Design review of a minibinder against holo-[acyl-carrier-protein] synthase

Target, from a SAR116 cluster bacterium: MIVGIGTDLCDIRRIEQARSRFPLNFDKKILTYREREELSARSEKNAYVAKRFAAKEALYKAFHFSDQNSLGWQQAEILNQGKKGAPIVHLYGNCLSKFNQQLAVGQTGAIHLSLTDEYPYVMAYVILEKISKT

Starting binder, 69 residues: KTDYSMILLLDPNGNEHEFDDFDELFDYLEKEGIDEFEVIEKIVETLEENGKIEIEVAKGSVLRIEYRR

A model of the two together, with the target as the first chain:
Amino acid sequence: MIVGIGTDLCDIRRIEQARSRFPLNFDKKILTYREREELSARSEKNAYVAKRFAAKEALYKAFHFSDQNSLGWQQAEILNQGKKGAPIVHLYGNCLSKFNQQLAVGQTGAIHLSLTDEYPYVMAYVILEKISKT
Amino acid sequence: KTDYSMILLLDPNGNEHEFDDFDELFDYLEKEGIDEFEVIEKIVETLEENGKIEIEVAKGSVLRIEYRR
Repeated sequence: MIVGIGTDLCDIRRIEQARSRFPLNFDKKILTYREREELSARSEKNAYVAKRFAAKEALYKAFHFSDQNSLGWQQAEILNQGKKGAPIVHLYGNCLSKFNQQLAVGQTGAIHLSLTDEYPYVMAYVILEKISKT
Repeated sequence: KTDYSMILLLDPNGNEHEFDDFDELFDYLEKEGIDEFEVIEKIVETLEENGKIEIEVAKGSVLRIEYRR
């Protein structure tokens, strides 16, 4: 059963401008340590950051959190881990707790993320799902 | 020039703070409770466009910031 949907469109040039203004703080604010490690190995750095920015915005929209329960940038992590295909979403902290609280006994949660880009834009698409075990 | 500060900030108590770049300003604003990235980004955009900004942080309490390019 689908329980949330979110999308975000991100302009890579906006990310480039923000990273130029805050060469130390922007990446640290938006990306986890492991995402910054992946970033260091990428040739298209602004596109990588834009994809994570859009993915986390799409996640936020999919959760429909109230102001009191905002998703933190460090509470979601999107990693390729050197593999082809869709990156993997990891949740931490309050975001993880809130996602788990929506699950009944015998349910598991799934997060589906799709990313696409055509310069200068990146689009992220998130579906949140509850899966009942038999 | 590497021997002057790019950013001057006057706090509501009359204390003067100097920053060499927008990252240092970011750190200061975050410590003072202005911690939303979009808000800080807007402040910096205004500084880049107008060279100065005034921010009311409470009734009668204003941060005054100047940027030298």

The site was a largely helical surface on the target, where Phe22 and Phe26 offered aromatic faces near the positively charged Arg14, Arg21 and Lys29. The binder met it with two helices. From the first, Asp23 and Asp27 hydrogen-bonded to the target around Asn25, and Glu30 paired with Lys29. From the second, Phe37, Ile40 and Val44 lay against the target's Phe22, while Glu41, Glu45 and Glu48 formed salt bridges to Arg21. Both chains began with a Phe22 and a Phe26, so these are identified by owner. All changes were made to the binder.

Every structure and outcome here comes from prediction, and no affinity was measured.

Step 1. Asp23Ala + Phe26Tyr was expected to hurt greatly relative to the starting design. Asp23 had hydrogen-bonded to the target's Leu24 backbone and to Asn25, and the binder's Phe26 had rested against the target's Phe22 and Asn25. The variant could not be placed reliably. Losing the carboxylate is a plausible cause, though the added tyrosine hydroxyl could also have contributed.

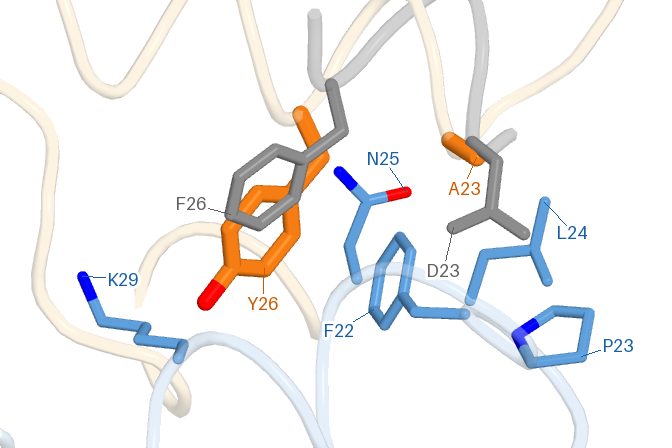
Asp23Ala + Phe26Tyr, with old side chains in gray, new ones in orange and target residues, including Phe22, Leu24 and Asn25, in blue. Throughout, dashed lines are the polar contacts of just the one model drawn; the description keeps to bonds found in a majority of the models.

Step 2. Val44Ala, in the second helix, was expected to make little difference. Alanine still touched the target's Arg21 and Phe22, and the binder's Phe22 picked up a contact with Arg21. A smaller side chain apparently sufficed, but the starting design remained the running best.

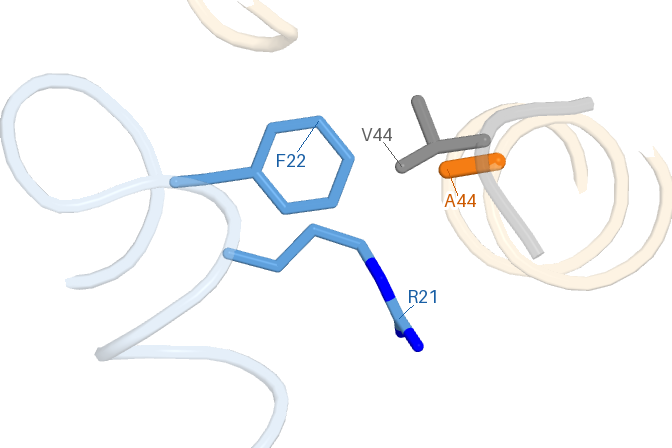
Val44Ala beside the target's Arg21 and Phe22.

Step 3. Glu48Ile was expected to hurt badly. Farther along the second helix, the glutamate had both lain along the target's Arg21 and paired with its charge. With isoleucine, no dependable binding position emerged, perhaps because a short, branched side chain could replace neither interaction.

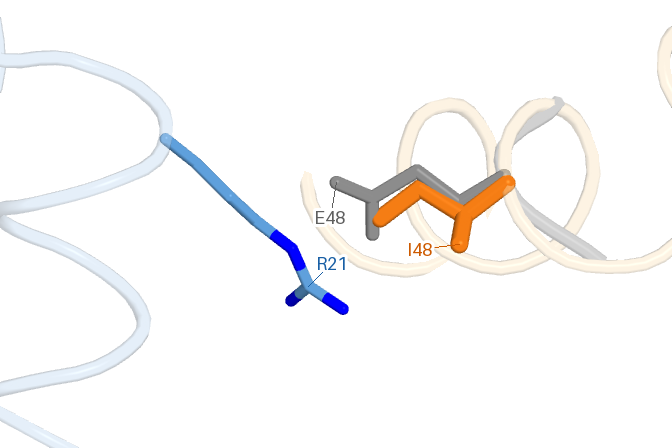
Glu48Ile overlaid on the earlier pose, near the target's Arg21.

Step 4. Glu48Asp kept the charge on a shorter side chain and was expected to hurt. Aspartate retained the salt bridge to the target's Arg21 but no longer lay along it, and the binder's Glu41 lost its own bridge to that arginine. Reach therefore seemed to matter at position 48, beyond charge alone.

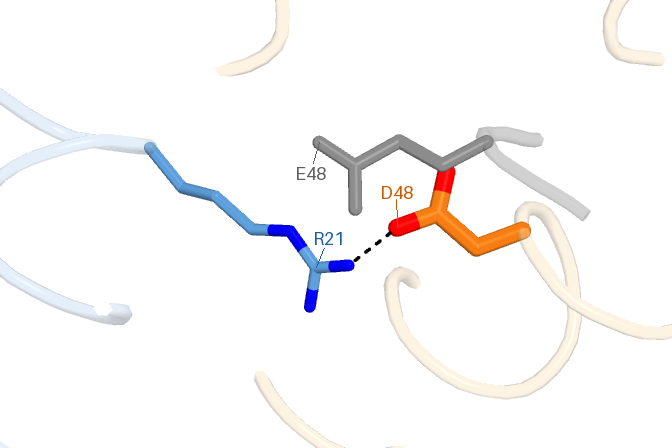
Glu48Asp and the target's Arg21.

Step 5. For Phe26Leu + Asp35Asn, the expectation was that it would hurt severely. Leucine removed the ring that had met the target's Phe22 and Asn25, and the complex became too uncertain to interpret. Asp35, in a loop, had bonded to the target's Lys29 through its backbone, which asparagine could in principle also do. That cast more suspicion on the lost ring, but neither change was tested alone.

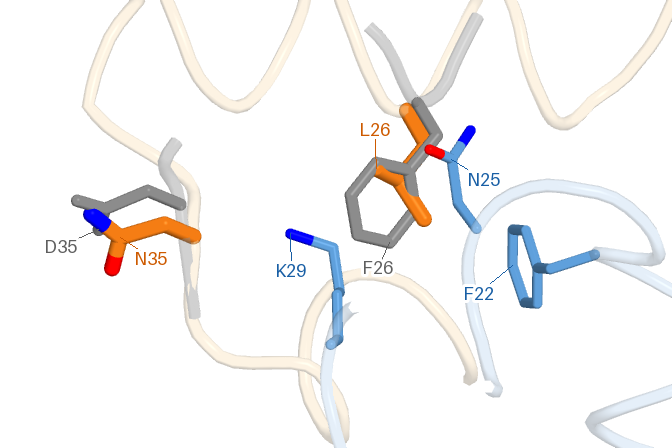
Phe26Leu + Asp35Asn with the target's Phe22, Asn25 and Lys29.

Step 6. Phe37Val was expected to help, and it became the running best. Near the start of the second helix, phenylalanine had touched the target's Phe22 and Phe26. Valine left the former, kept the latter and reached the target's Ile30 and Trp73. The compact side chain probably settled more easily into this hydrophobic patch, enough to outweigh the loss of the bridge from the binder's Glu41 to Arg21.

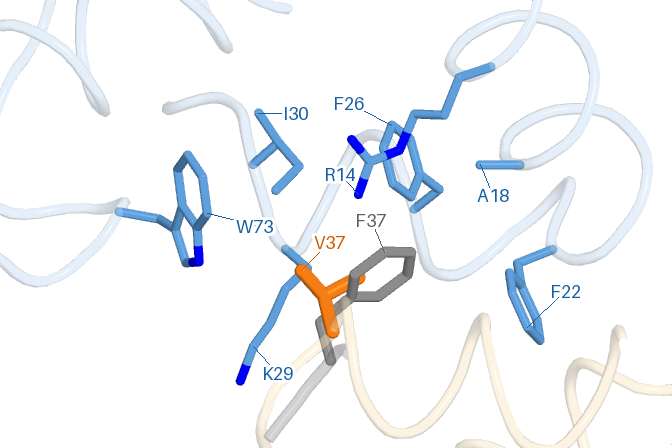
Phe37Val among the target's Phe22, Phe26, Ile30 and Trp73.

Step 7. Asp23Phe, made on the design now carrying Val37, was expected to hurt a great deal. The aspartate had sat against the target's Phe22 to Asn25 stretch, hydrogen-bonding to its backbone and to Asn25. Without it, the binder found no convincing placement. A phenyl ring cannot supply those side-chain bonds, and this single change suggested that they anchored the first helix.

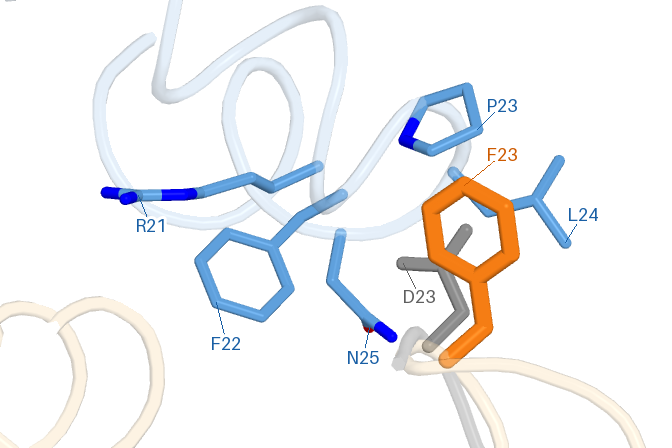
Asp23Phe overlaid on the earlier pose, beside target residues Arg21 to Asn25.

Step 8. Glu48Ala was expected to hurt heavily. In the running best, the glutamate's contact was its salt bridge to the target's Arg21, and the alanine variant gave no trustworthy complex. A methyl group presumably offered too little to hold the arginine by either charge or surface contact.

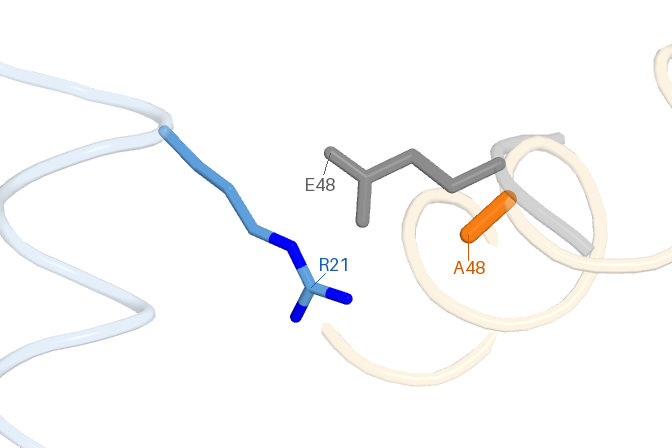
Glu48Ala overlaid on the earlier pose, with the target's Arg21.

Step 9. Reversing the charge with Glu48Arg was also expected to hurt greatly. The salt bridge to the target's Arg21 was no longer possible, and the binder's position was left unresolved. Arginine has ample length, so repulsion between like charges was the likelier problem.

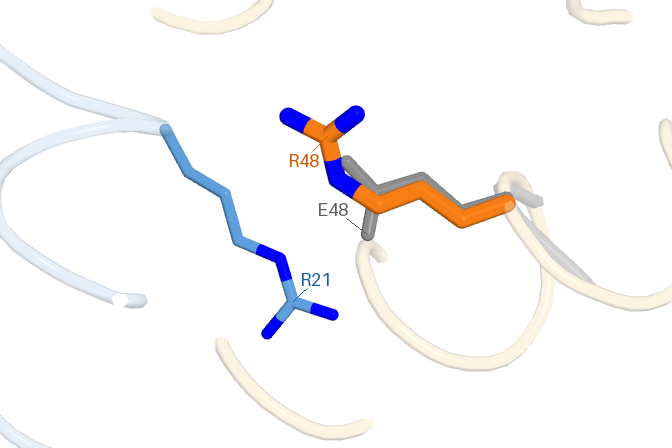
Glu48Arg overlaid on the earlier pose, near the target's Arg21.

Step 10. Val37Phe + Glu38Lys was expected to hurt substantially. Lysine turned the binder's close approach of like charges with the target's Glu57 into a salt bridge. The restored phenylalanine touched the target's Phe22, Phe26 and Ile30 but gave up Trp73. Undoing step 6 probably accounted for some of the loss. The lysine's own effect was not isolated, but its new bridge did not rescue the pair.

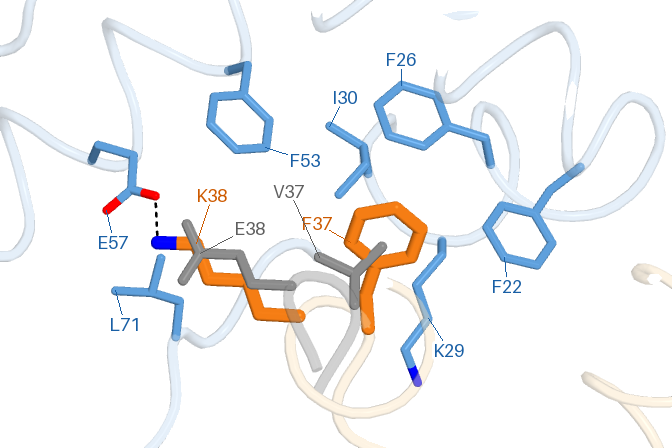
Val37Phe + Glu38Lys with the target's Phe22, Phe26, Ile30 and Glu57.

Step 11. Phe26Trp + Glu41Met was expected to help. Tryptophan kept the old ring's contacts with the target's Phe22, Asn25 and Lys29 and extended to the target's Phe26. Glu41 had paired with the target's Arg14 and touched Ala18; methionine lay against both and also reached the target's Phe26 and Phe53. The binder's Glu45 now bridged to Arg14 and its Glu38 met Phe53, while its Asp23 lost touch with Pro23 and its Asp35 lost the backbone bond to Lys29. Fuller coverage of the hydrophobic surface likely explained the gain, though the credit could not be divided. Both changes joined Val37 in the running best.

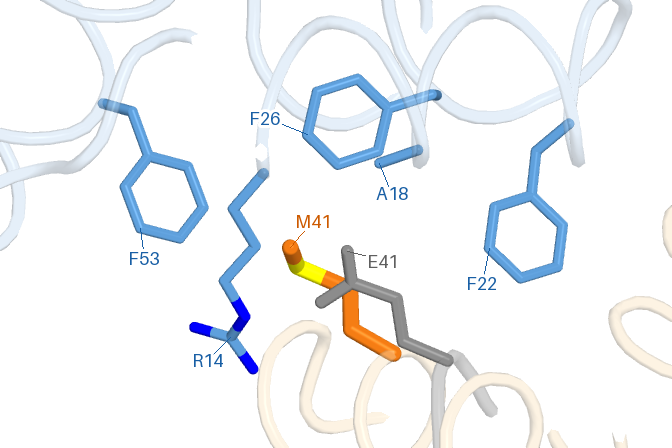
Glu41Met amid the target's Arg14, Ala18, Phe26 and Phe53.

Step 12. Glu38His + Asn50Ile was expected neither to help nor to hurt, and was not kept. Glu38 had bridged to the target's Arg14 and touched Phe53, but sat near the like charge of Glu57. Histidine gave up the bridge, stayed against Phe53 and hydrogen-bonded to Glu57, possibly an even trade. Position 50 made no persistent contact with the target in either form.

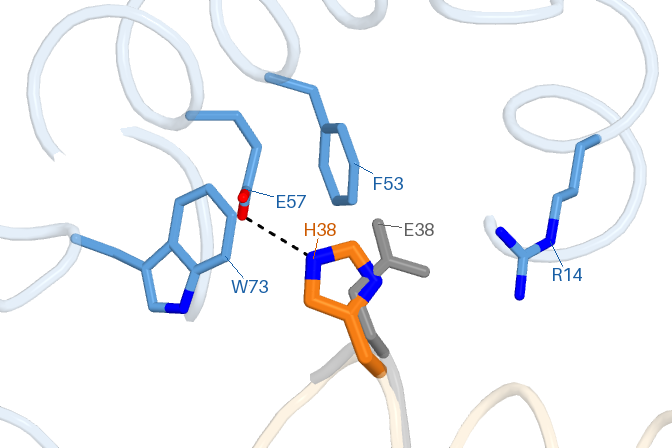
Glu38His with the target's Arg14, Phe53 and Glu57.

Step 13. Leu8Ile + Ala58Glu was expected to leave binding about where it stood. These positions, on the binder's first and third strands, had no lasting contact with the target before or after. Val37 lost touch with the target's Phe26 at no evident cost, and the running best was unchanged.

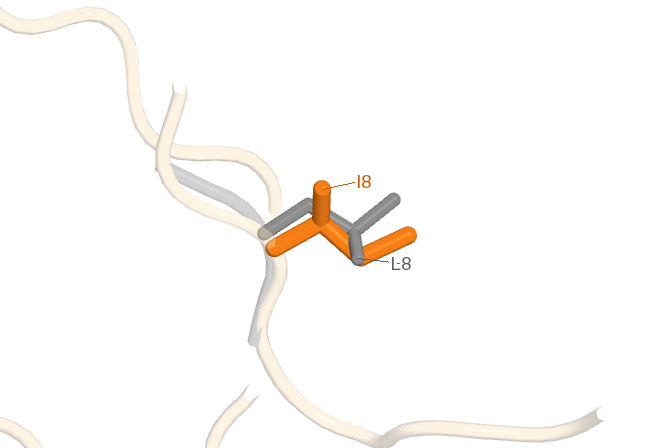
Leu8Ile, with no target residue near enough to be drawn.

Step 14. On its own, Glu38His was expected to have no real effect. Histidine again exchanged the bridge to the target's Arg14 for a hydrogen bond to Glu57 while staying against Phe53, and the binder's Glu36 came to touch the target's Ser70. This supported the even trade inferred in step 12, and Glu38 stayed.

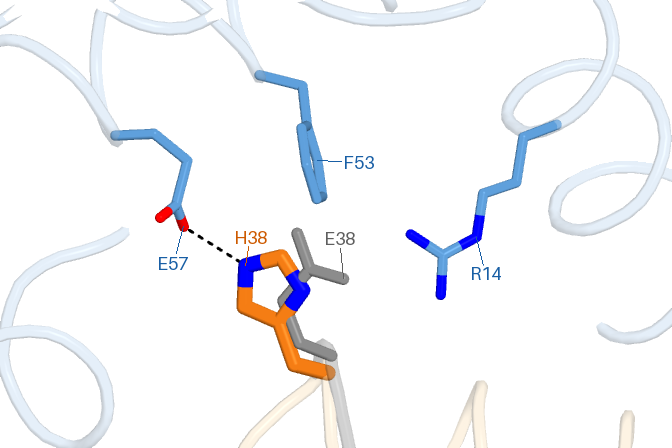
Glu38His near the target's Arg14, Phe53 and Glu57.

Step 15. Phe22Leu + Val37Arg was expected to hurt sharply. Leucine, in the first helix, kept the contacts with the target's Arg21 and Phe22. Arginine bridged to the target's Glu57 and still touched Trp73, but abandoned the target's Phe26, Lys29 and Ile30. The binder shifted: its Trp26 reached Ile30 and its Asp27 paired with Lys29, but its Asp23 lost a hydrogen bond to Asn25 and its Glu38 left Arg14 and Phe53. A long, charged side chain in the hydrophobic patch was the likelier cause, although leucine could not be cleared.

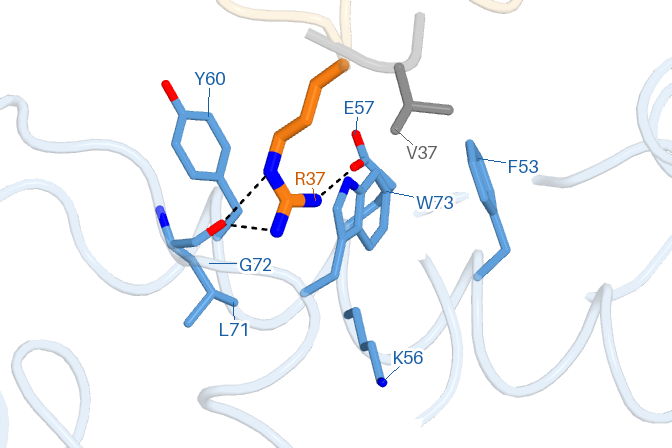
Val37Arg with the target's Phe53, Glu57 and Trp73.

Step 16. Asp23Leu + Glu45Tyr was expected to hurt markedly. The pair removed the carboxylates that had bonded to the target's Leu24 and Asn25 and bridged to its Arg14, and no credible complex resulted. Given step 7, losing Asp23 may have been enough, so little could be learned about tyrosine at position 45.

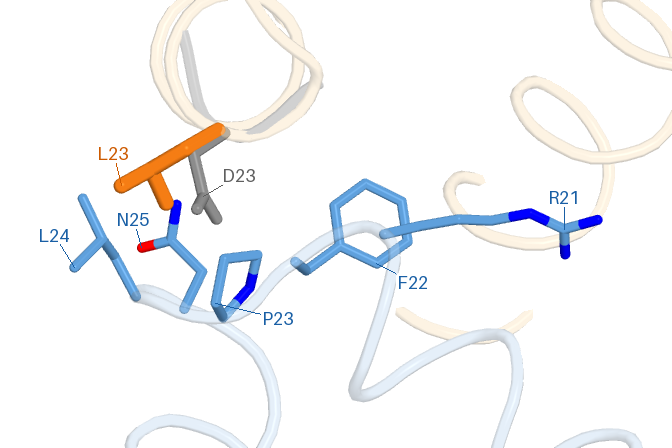
Asp23Leu overlaid on the earlier pose, beside the target's Phe22, Leu24 and Asn25.

Step 17. With Glu48Trp, binding was expected to stay much the same, and the change was not adopted. Tryptophan lost the salt bridge but still lay against the target's Arg21, while Val37 lost contact with the target's Phe26. An indole can interact favorably with an arginine's positive charge, which may have made up for the bridge. Trp26 and Met41, absent when position 48 was last varied, may also have made the design more tolerant.

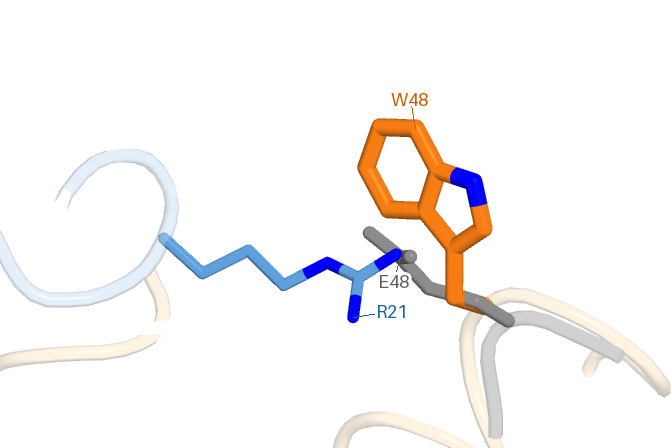
Glu48Trp against the target's Arg21.

Step 18. Asp23Tyr was expected to hurt severely. The aspartate's hydrogen bonds to the target's Leu24 and Asn25 gave way to a complex with no well-defined arrangement. Tyrosine can hydrogen-bond, but its hydroxyl sits at the end of a bulky ring and probably could not stand in for a short carboxylate.

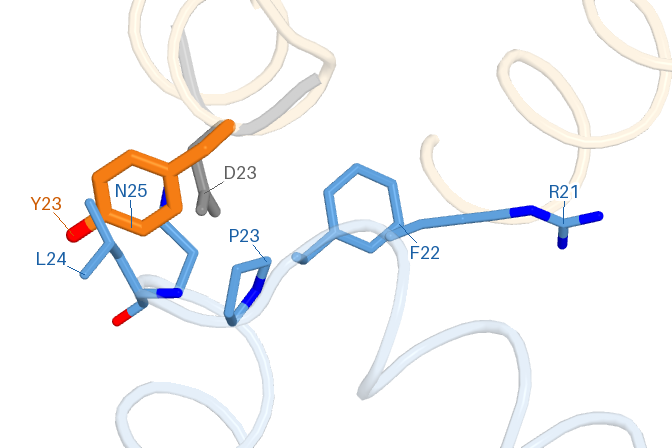
Asp23Tyr overlaid on the earlier pose, beside target residues Arg21 to Asn25.

Step 19. Asp27Glu was expected to change little. Glutamate preserved this first-helix hydrogen bond to the target's Asn25, suggesting that there was room for the extra length. The running best kept Asp27.

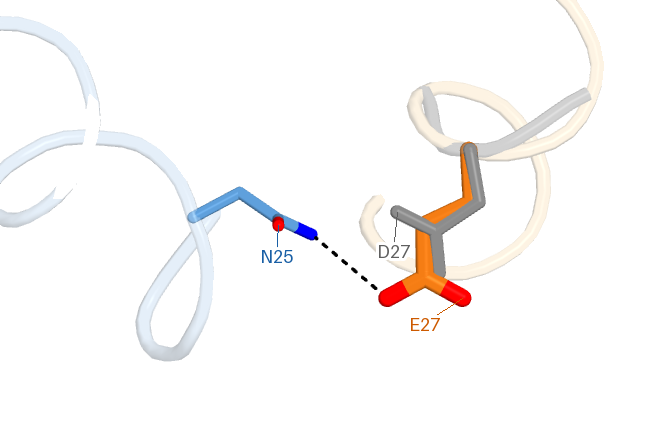
Asp27Glu and the target's Asn25.

The best design overall came from step 11 and carried Phe26Trp + Phe37Val + Glu41Met. Its interface was modelled with confidence, and it was predicted to bind far better than the start.

Final binder: KTDYSMILLLDPNGNEHEFDDFDELWDYLEKEGIDEVEVIMKIVETLEENGKIEIEVAKGSVLRIEYRR

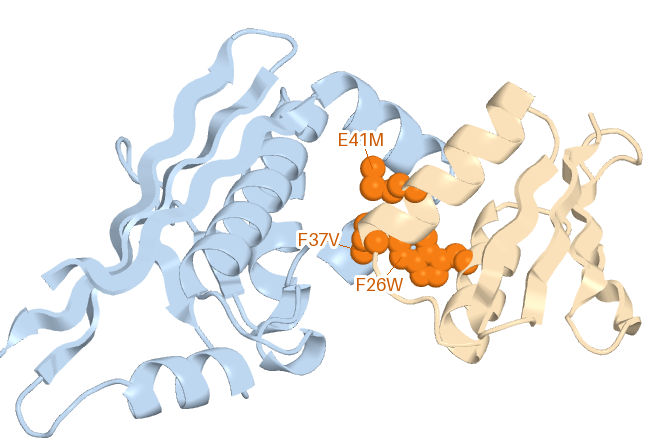
The final complex, with the target in pale blue, the binder in pale orange and the side chains that differ from the start as orange spheres.

For this target, the predictions favored a hydrophobic center with polar anchors around it. In the center, they preferred a compact valine at binder position 37, against the target's Phe26, Ile30 and Trp73. They also favored a large aromatic at 26 together with a flexible, nonpolar methionine at 41, covering the target's Phe22, Phe26, Ala18 and Phe53. The binder's Phe22, Ile40 and Val44 surrounded the target's Phe22, and alanine was tolerated at 44.

Among the anchors, the predictions favored keeping the binder's Asp23 against the target's Leu24 and Asn25, since every variant lacking it fared far worse. Position 48 appeared to need a side chain long enough to lie along the target's Arg21 and compatible with its charge: glutamate, or tryptophan in the final background. Position 27 accepted either acid, and 38 either glutamate or histidine. The binder's Glu30 and Glu45 paired with the target's Lys29 and Arg14, though neither was tested alone.

The predictions argued against nonpolar or aromatic residues at 23, short or positive ones at 48, and phenylalanine or probably arginine at 37. They also gave no reason to trade the hydrophobic fit for a salt bridge to the target's Glu57, as both variants that formed one were expected to bind much more weakly.